# Designing a minibinder against a transmembrane protein

The target was a transmembrane protein, possibly just one domain of it. Its binding site spanned several strands, a helix and nearby loops, mixing hydrophobic side chains with charged ones.

Target sequence: MFNSAASTATLLLTAAALLACTPAYDWRTIQNNDDAYEVTFPAKPRSDARDIDVAGKPMRMKMQMAEAGDAVFAVGTVDLPDDDPATQRAALDFLQQGLARNLNAAPAAHPVDIDVAAGGRLSGTEISVRGTSGTSGTGADGQKSQARQIRARFIAKGTHAYQIAIVSTKVPPPDQIDQFFSSFKLF

Starting 66-residue binder: NVDDDVEYIKKKLSKEDLRWALVFGGAVPPEIKEEYKKYNGEDVDDEEKFQKMVISLADETLKELL

Predicted structure:
């Protein structure tokens, strides 16, 4: 029963293998004061910004994005020209329509509560879409398209409209999905 | 021809452009849409054809990213 040298070597080899691999999900909290949110990403996010056309008006959209497992985790923020509810709705409609076009499936939408860091909650919309995007994976060229799942939340506050999204080829573990979405807080 | 469109536009897009298409759908920079119009020789917007091309790019990008 005392095979300590073999047990020690086995444990060391296992520990070394774990130390040689980056964790699939290395959650860290990101506070984005410029875009007025806090969220937890499963890896160090990239940041980028682009001009987009929303109903004929140019608007700045900013993104933080991280890849982990078989998924992309992203927060997009549209800088609105004002806080008029019509402006907010136009930006949210733009984001939601863009998502719906990406998949050949009817989206499922329902209300969801989004936390405010100072306290309370605001009502947003969650959309889930599952399907093969674009052309079929069984076309003449073989398996080109993949099954893709998108879960996204949409909310506007002040002069910002937000899209919080997970795009994946395999459904992430439910606790990873919950970690991302429940961590999102508006300032 | 979607495959030819994808091949042409990939030469004009950066990795970041592809990530935007993957995550946000129609939120590609307007410059890419204008380049697609030049490639097709059309003055009039064919939004459905453009979106199908963007979706095909997103599928290829997903394979490369994940």
């Amino acid at each position: 029963m005392f095979n300590s040298a073999a047990s020690t070597a086995t444990l060391l080899l296992t520990a070394a293998a774990l130390l040689a691999c980056t964790p699939a999900y290395d959650w860290r909290t990101i506070q984005n004061n410029d875009d007025a949110y806090e969220v937890t990403f499963p890896a160090k996010p990239r940041s980028d910004a682009r001009d987009i056309d929303v109903a004929g008006k140019p608007m700045r959209m900013k993104m933080q994005m991280a890849e982990a497992g078989d998924a992309v985790f992203a927060v997009g923020t549209v800088d609105l020209p004002d806080d008029d509810p019509a402006t907010q709705r136009a930006a949210l409609d733009f984001l939601q329509q863009g998502l719906a076009r990406n998949l050949n499936a009817a989206p499922a939408a329902h209300p969801v509560d989004i936390d405010v860091a100072a306290g309370g909650r605001l009502s947003g919309t969650e959309i889930s879409v599952r399907g093969t995007s674009g052309t079929s994976g069984t076309g003449a060229d073989g398996q080109k398209s993949q099954a893709r799942q998108i879960r996204a939340r949409f909310i506007a506050k002040g002069t910002h409209a937000y899209q919080i999204a997970i795009v994946s080829t395999k459904v992430p573990p439910p606790d990873q999905i919950d970690q991302f979405f429940s961590s999102f807080k508006l300032f | 021809n979607v495959d030819d469109d994808v091949e042409y536009i990939k030469k004009k897009l950066s990795k970041e452009d592809l990530r935007w298409a993957l995550v946000f759908g129609g939120a590609v920079p307007p410059e890419i849409k204008e380049e697609y119009k030049k490639y097709n020789g059309e003055d009039v917007d064919d939004e459905e054809k453009f979106q199908k091309m963007v979706i095909s790019l997103a599928d290829e990008t997903l394979k490369e990213l994940l």

All structures and binding effects here were computed, not measured. Each trial was compared with the parent sequence, meaning the best design up to that point.

## Helices 1 and 2 and the adjoining loop

Trial 1 tested K to M at position 10, and the predicted effect on binding was neutral. Neither side chain on this part of binder helix 1 held a steady contact with the target. Binder E48 gained a salt bridge to target R101, with no evident benefit.

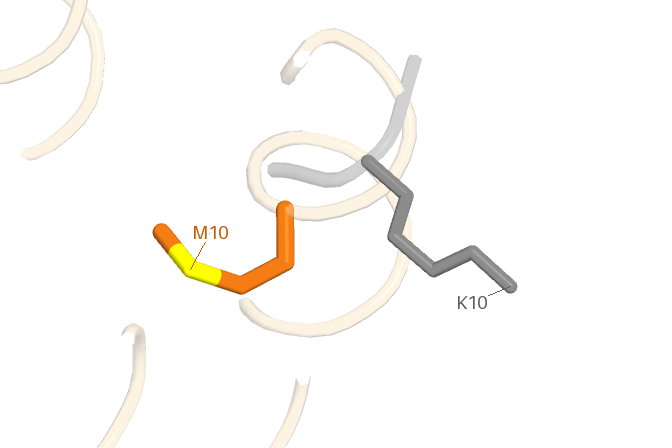
K to M at position 10, with the old side chain gray and the new one orange; target residues, blue in the close-ups, are too distant to appear here. Dashes in these pictures mark polar contacts in a single prediction; the text counts only contacts that most of the models share.

Trial 2 made the substitution D to Y at position 17, and predicted affinity worsened. The helix 2 aspartate had formed a salt bridge with target R50. With tyrosine the complex could not be modelled reliably, so there were no new contacts to interpret.

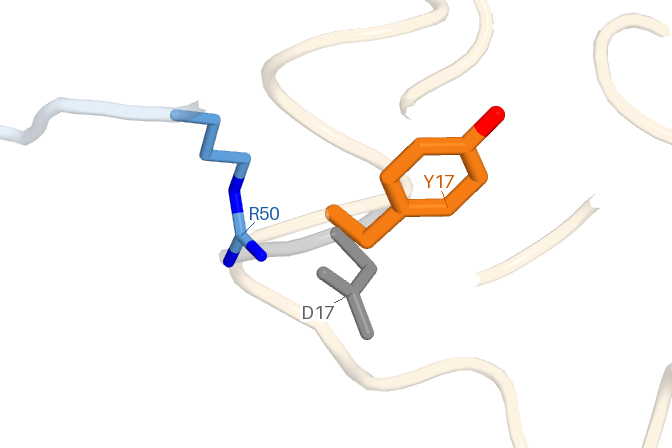
D to Y at position 17, with target R50.

Trial 3, R to V at position 19, was predicted to bind about as well as the parent sequence. The helix 2 arginine had paired with target E67 and rested on M65, but also sat near the positive R46. Valine simply lay against target M63 and M65. Losing an attraction and a repulsion together may have evened out.

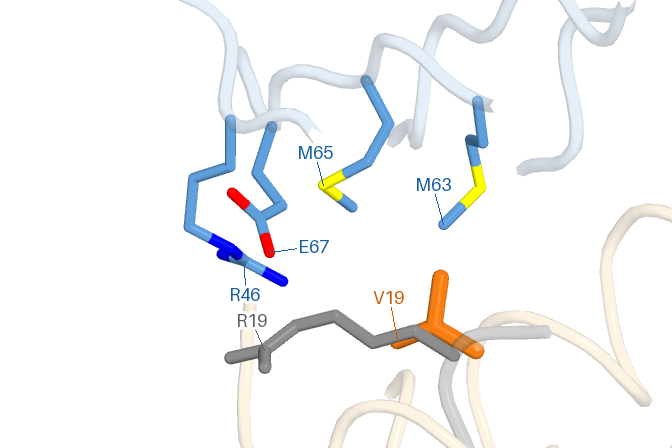
R to V at position 19, with target R46, M63, M65 and E67.

Trial 4 combined R to Y at position 19 with F to Q at position 24, and the prediction was neutral. Tyrosine hydrogen-bonded to target R46 and E67. In the loop after helix 2, phenylalanine had nestled among target M61, M63, G76 and Q163. Glutamine lay instead against F94, L95 and G98, hydrogen-bonding to Q163 and the L95 backbone. The new polar contacts may have offset lost packing, but the two effects could not be separated.

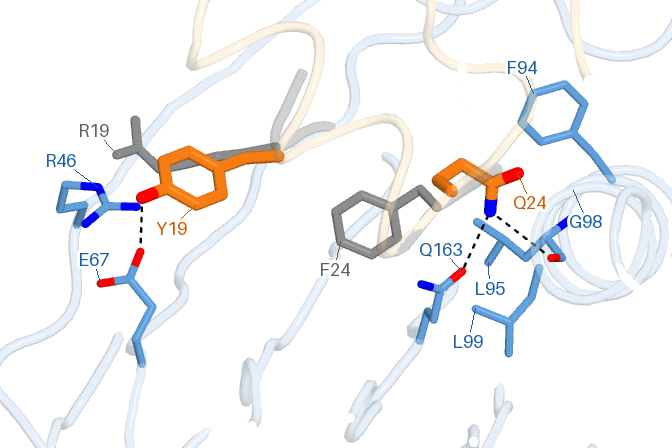
R to Y at position 19 and F to Q at position 24, with target residues including R46, E67, F94, L95 and Q163.

Trial 5 introduced E to L at position 16, and predicted affinity was maintained. Glutamate had only skimmed target R46, D48 and R50, while leucine settled against D48. A hydrophobic group probably had little to gain on this charged patch.

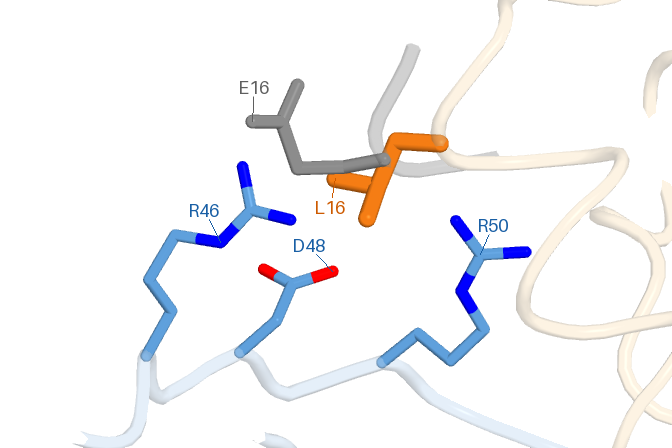
E to L at position 16, with target R46, D48 and R50.

Trial 6, D to T at position 17, came out above the parent sequence in predicted binding. The salt bridge to target R50 became a hydrogen bond. Binder E31 now paired with R50, and binder P29 met target I52. A small neutral side chain may have left the arginine freer to engage helix 3. T17 was carried forward.

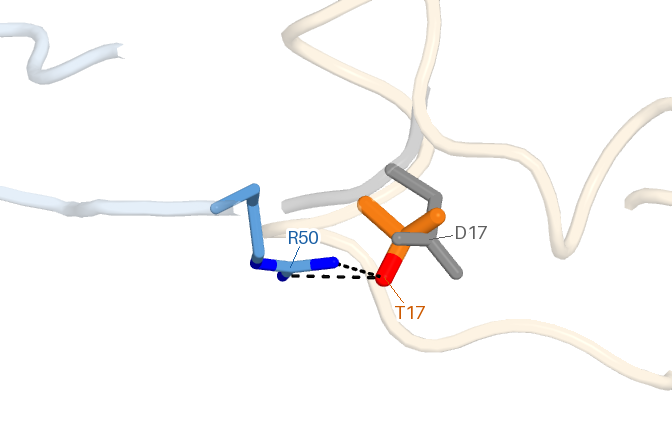
D to T at position 17, with target R50.

## Helix 4 and the contacts along the target's strands

Trial 7 tested A to V at position 58, and the prediction was unfavorable. On helix 4, alanine had brushed target R148, and valine brushed both R148 and N102. These faint contacts did not explain the result, though β-branched valine is generally less suited to a helix than alanine.

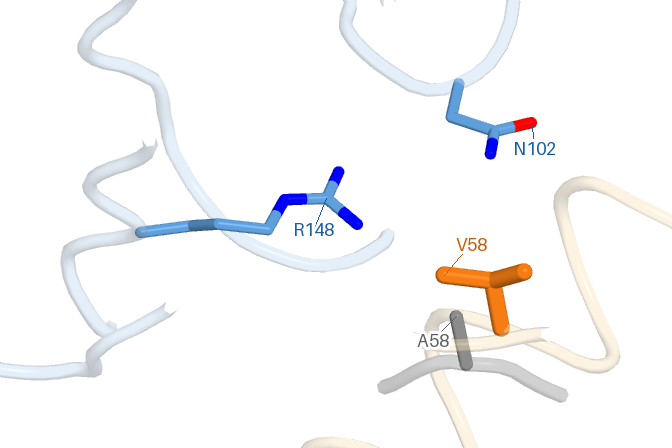
A to V at position 58, with target N102 and R148.

Trial 8 made the substitution T to E at position 17, and predicted affinity fell. Glutamate restored a salt bridge to target R50, but the binder shifted. Binder V23 lost its contact with target A74, and binder P29 left target I52. Together with the aspartate and tyrosine results, this suggested that a compact, neutral residue fitted here better than a charged or bulky one.

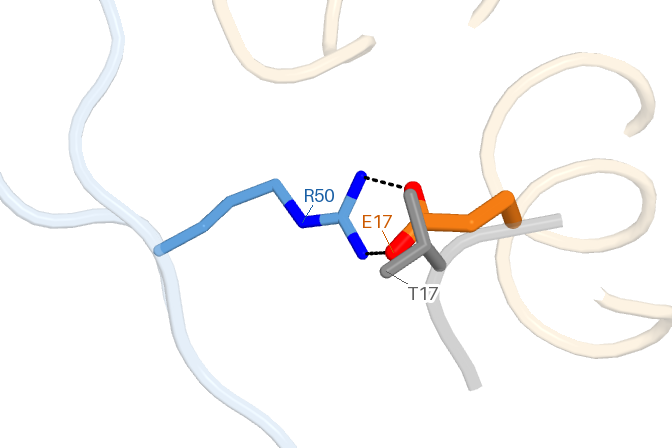
T to E at position 17, with target R50.

Trial 9, V to L at position 54, was predicted to bind far better than the parent sequence. Both side chains only grazed target N102, so direct contact did not account for the gain. Elsewhere, binder A27, L65 and L66 picked up contacts with target F94, V72 and E67, respectively. Leucine, a good helix former, may have seated helix 4 better. L54 was kept.

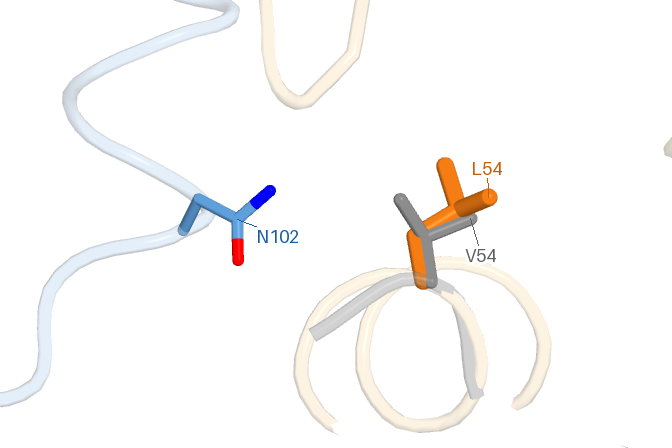
V to L at position 54, with target N102.

Trial 10 tested W to T at position 20, and the prediction was strongly unfavorable. The helix 2 tryptophan had hydrogen-bonded to target D48 and covered a broad stretch of strand surface, including A49, R50, I52 and M61 through M63. Threonine reached only M63, and the binder shifted. The large ring, offering both a flat surface and a hydrogen-bond donor, appeared to be an anchor.

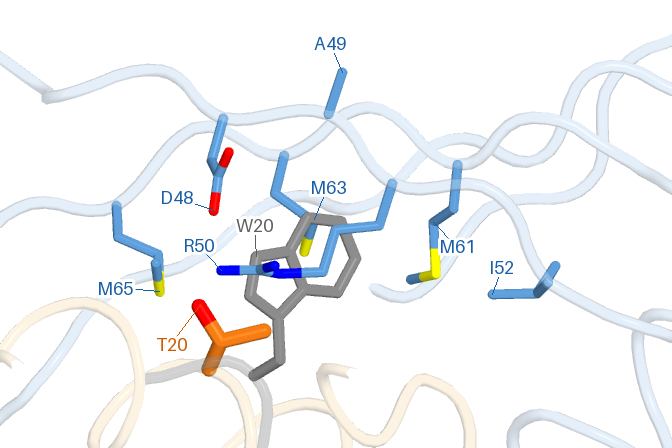
W to T at position 20, with target residues including D48, R50, I52, M61 and M63.

Trial 11 paired S to A at position 14 with R to Y at position 19, and predicted affinity dropped sharply. The loop serine had lightly touched target R50, whereas alanine made no lasting contact. Tyrosine lay on target R46 and M65, as arginine had. Binder A27 and L65 lost their contacts with target F94 and V72. Tyrosine had been tolerated in trial 4, but in a different background, so neither substitution could be singled out.

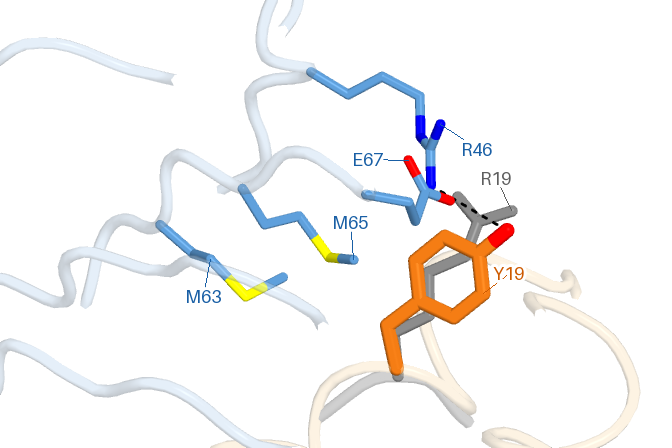
R to Y at position 19, with target R46, M63, M65 and E67.

## Helix 3, the C-terminal end and neighboring contacts

Trial 12, E to D at position 31, landed far below the parent sequence in predicted binding. The helix 3 salt bridge to target R50 survived, but binder W20 lost target I52 and K62, and binder L62 lost target R148. In this background, reaching R50 with a shorter side chain may have disturbed packing elsewhere.

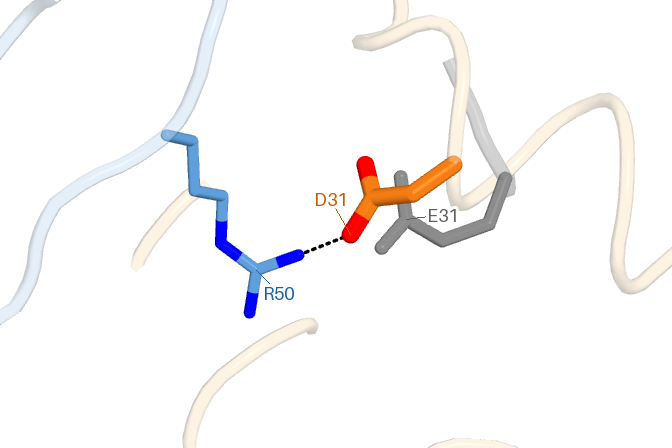
E to D at position 31, with target R50.

Trial 13 combined P to R at position 30 with D to S at position 59, and the prediction was unfavorable. Proline had hardly reached target D51, while arginine formed a salt bridge with target D53. On helix 4, serine gave up the aspartate's salt bridge to target R148 and kept only glancing contacts. The new pair may not have repaid the old one, though neither substitution was tested alone.

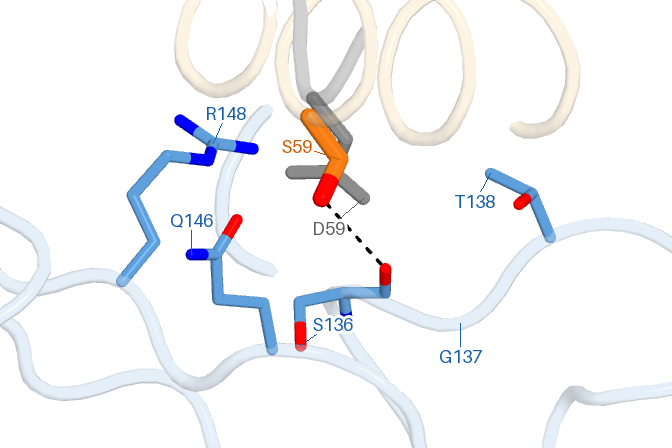
D to S at position 59, with target residues including S136, Q146 and R148.

Trial 14 introduced L to Q at position 66, and predicted affinity worsened greatly. The terminal leucine had tucked against target E67, D70 and A71. Glutamine kept D70 and hydrogen-bonded to target T169, while binder L65 lost target V72. The polar contact apparently could not replace the nonpolar packing that held this end down.

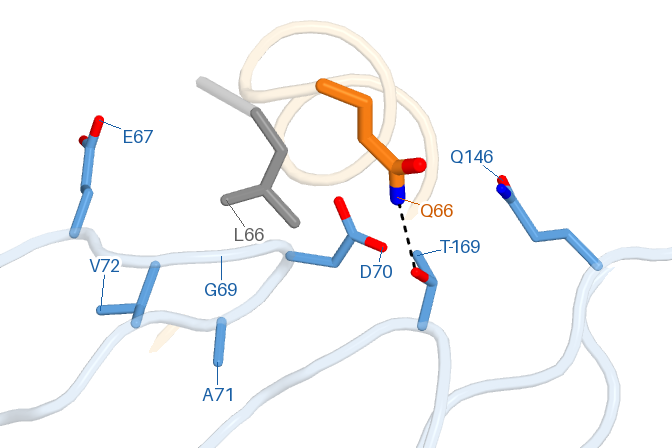
L to Q at position 66, with target residues including E67, D70, A71, V72 and T169.

Trial 15, P to D at position 30 plus L to Q at position 66, was predicted to bind far worse than the parent sequence. Aspartate sat at the fringe of target D51 and D53, both acidic, and glutamine scarcely reached target D70 and T169. Binder W20 also lost its hydrogen bond to target D48. Since glutamine alone had caused a large predicted drop, aspartate's share was unclear.

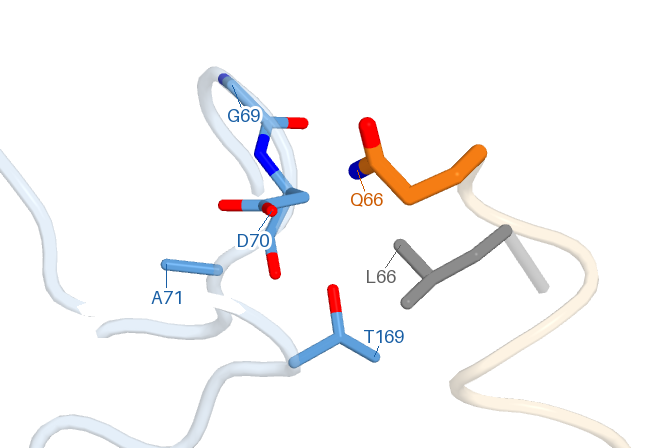
L to Q at position 66, with the old binder laid onto the new pose beside target G69, D70, A71 and T169.

Trial 16 tested R to E at position 19 with L to F at position 22, both on helix 2, and the prediction was neutral. Glutamate turned the repulsion from target R46 into a salt bridge, but now sat near the negative E67. Phenylalanine exchanged leucine's contact with target V167 for M65 and V72. Both looked like trades of one interaction for another.

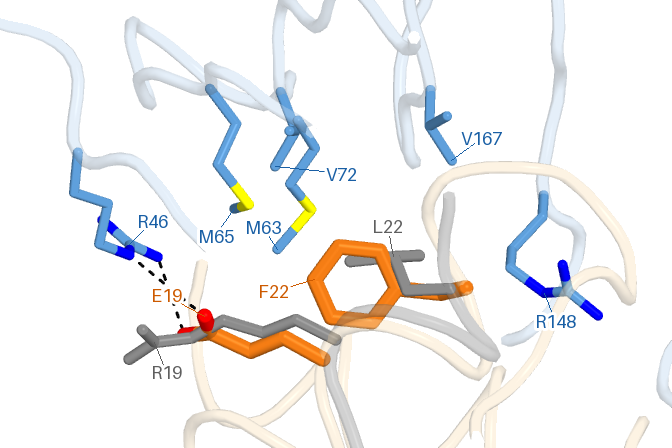
R to E at position 19 and L to F at position 22, with target residues including R46, M65, V72 and V167.

Trial 17 combined P to Y at position 29 with E to D at position 31, and predicted affinity improved. Proline had rested on target R50. Tyrosine reached the target's helix instead, lying against R101 and hydrogen-bonding to the G98 backbone. Aspartate kept the R50 salt bridge, and the backbones of binder A21 and L22 gained hydrogen bonds to target N102, although binder T17 lost its bond to R50. Aspartate alone had fared much worse on the same parent sequence, so tyrosine probably drove the gain, by itself or by accommodating the shorter acid. Both were kept.

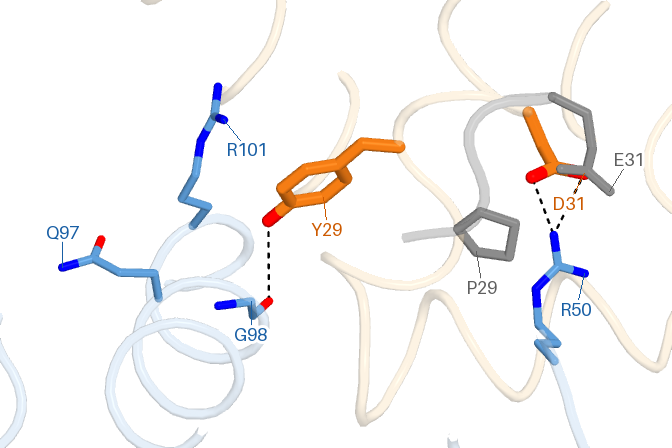
P to Y at position 29 and E to D at position 31, with the old binder laid onto the new pose beside target R50, Q97, G98 and R101.

## The whole interface

The best design came from trial 17 and carried T17, Y29, D31 and L54. It was predicted to bind far better than the starting binder, with a confidently modelled interface.

Final sequence: NVDDDVEYIKKKLSKETLRWALVFGGAVYPDIKEEYKKYNGEDVDDEEKFQKMLISLADETLKELL

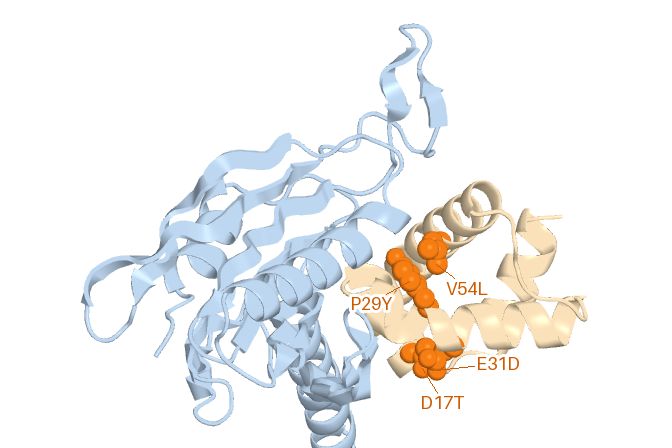
The final complex, with the target pale blue, the binder pale orange and the side chains that differ from the start shown as orange spheres.

The predictions favored a large aromatic at binder position 20, covering the target's strands around D48 and M63, with V23 and F24 packed nearby. They also favored leucine at 54 near target N102, and leucine at 66 against the target's D70 loop. Target R50 was best met by an acid at binder position 31, with a small neutral residue at 17. Aspartate at 31 helped only alongside tyrosine at 29, which reached target G98 and R101. Binder D59, paired with target R148, seemed worth keeping, on weaker evidence.

Binder positions 10 and 16, and often 19, tolerated change. The predictions argued against shrinking W20, putting glutamine in place of L66, placing valine at 58, or using tyrosine or glutamate at 17. A new salt bridge or hydrogen bond offered little predicted benefit when it came at the cost of existing packing.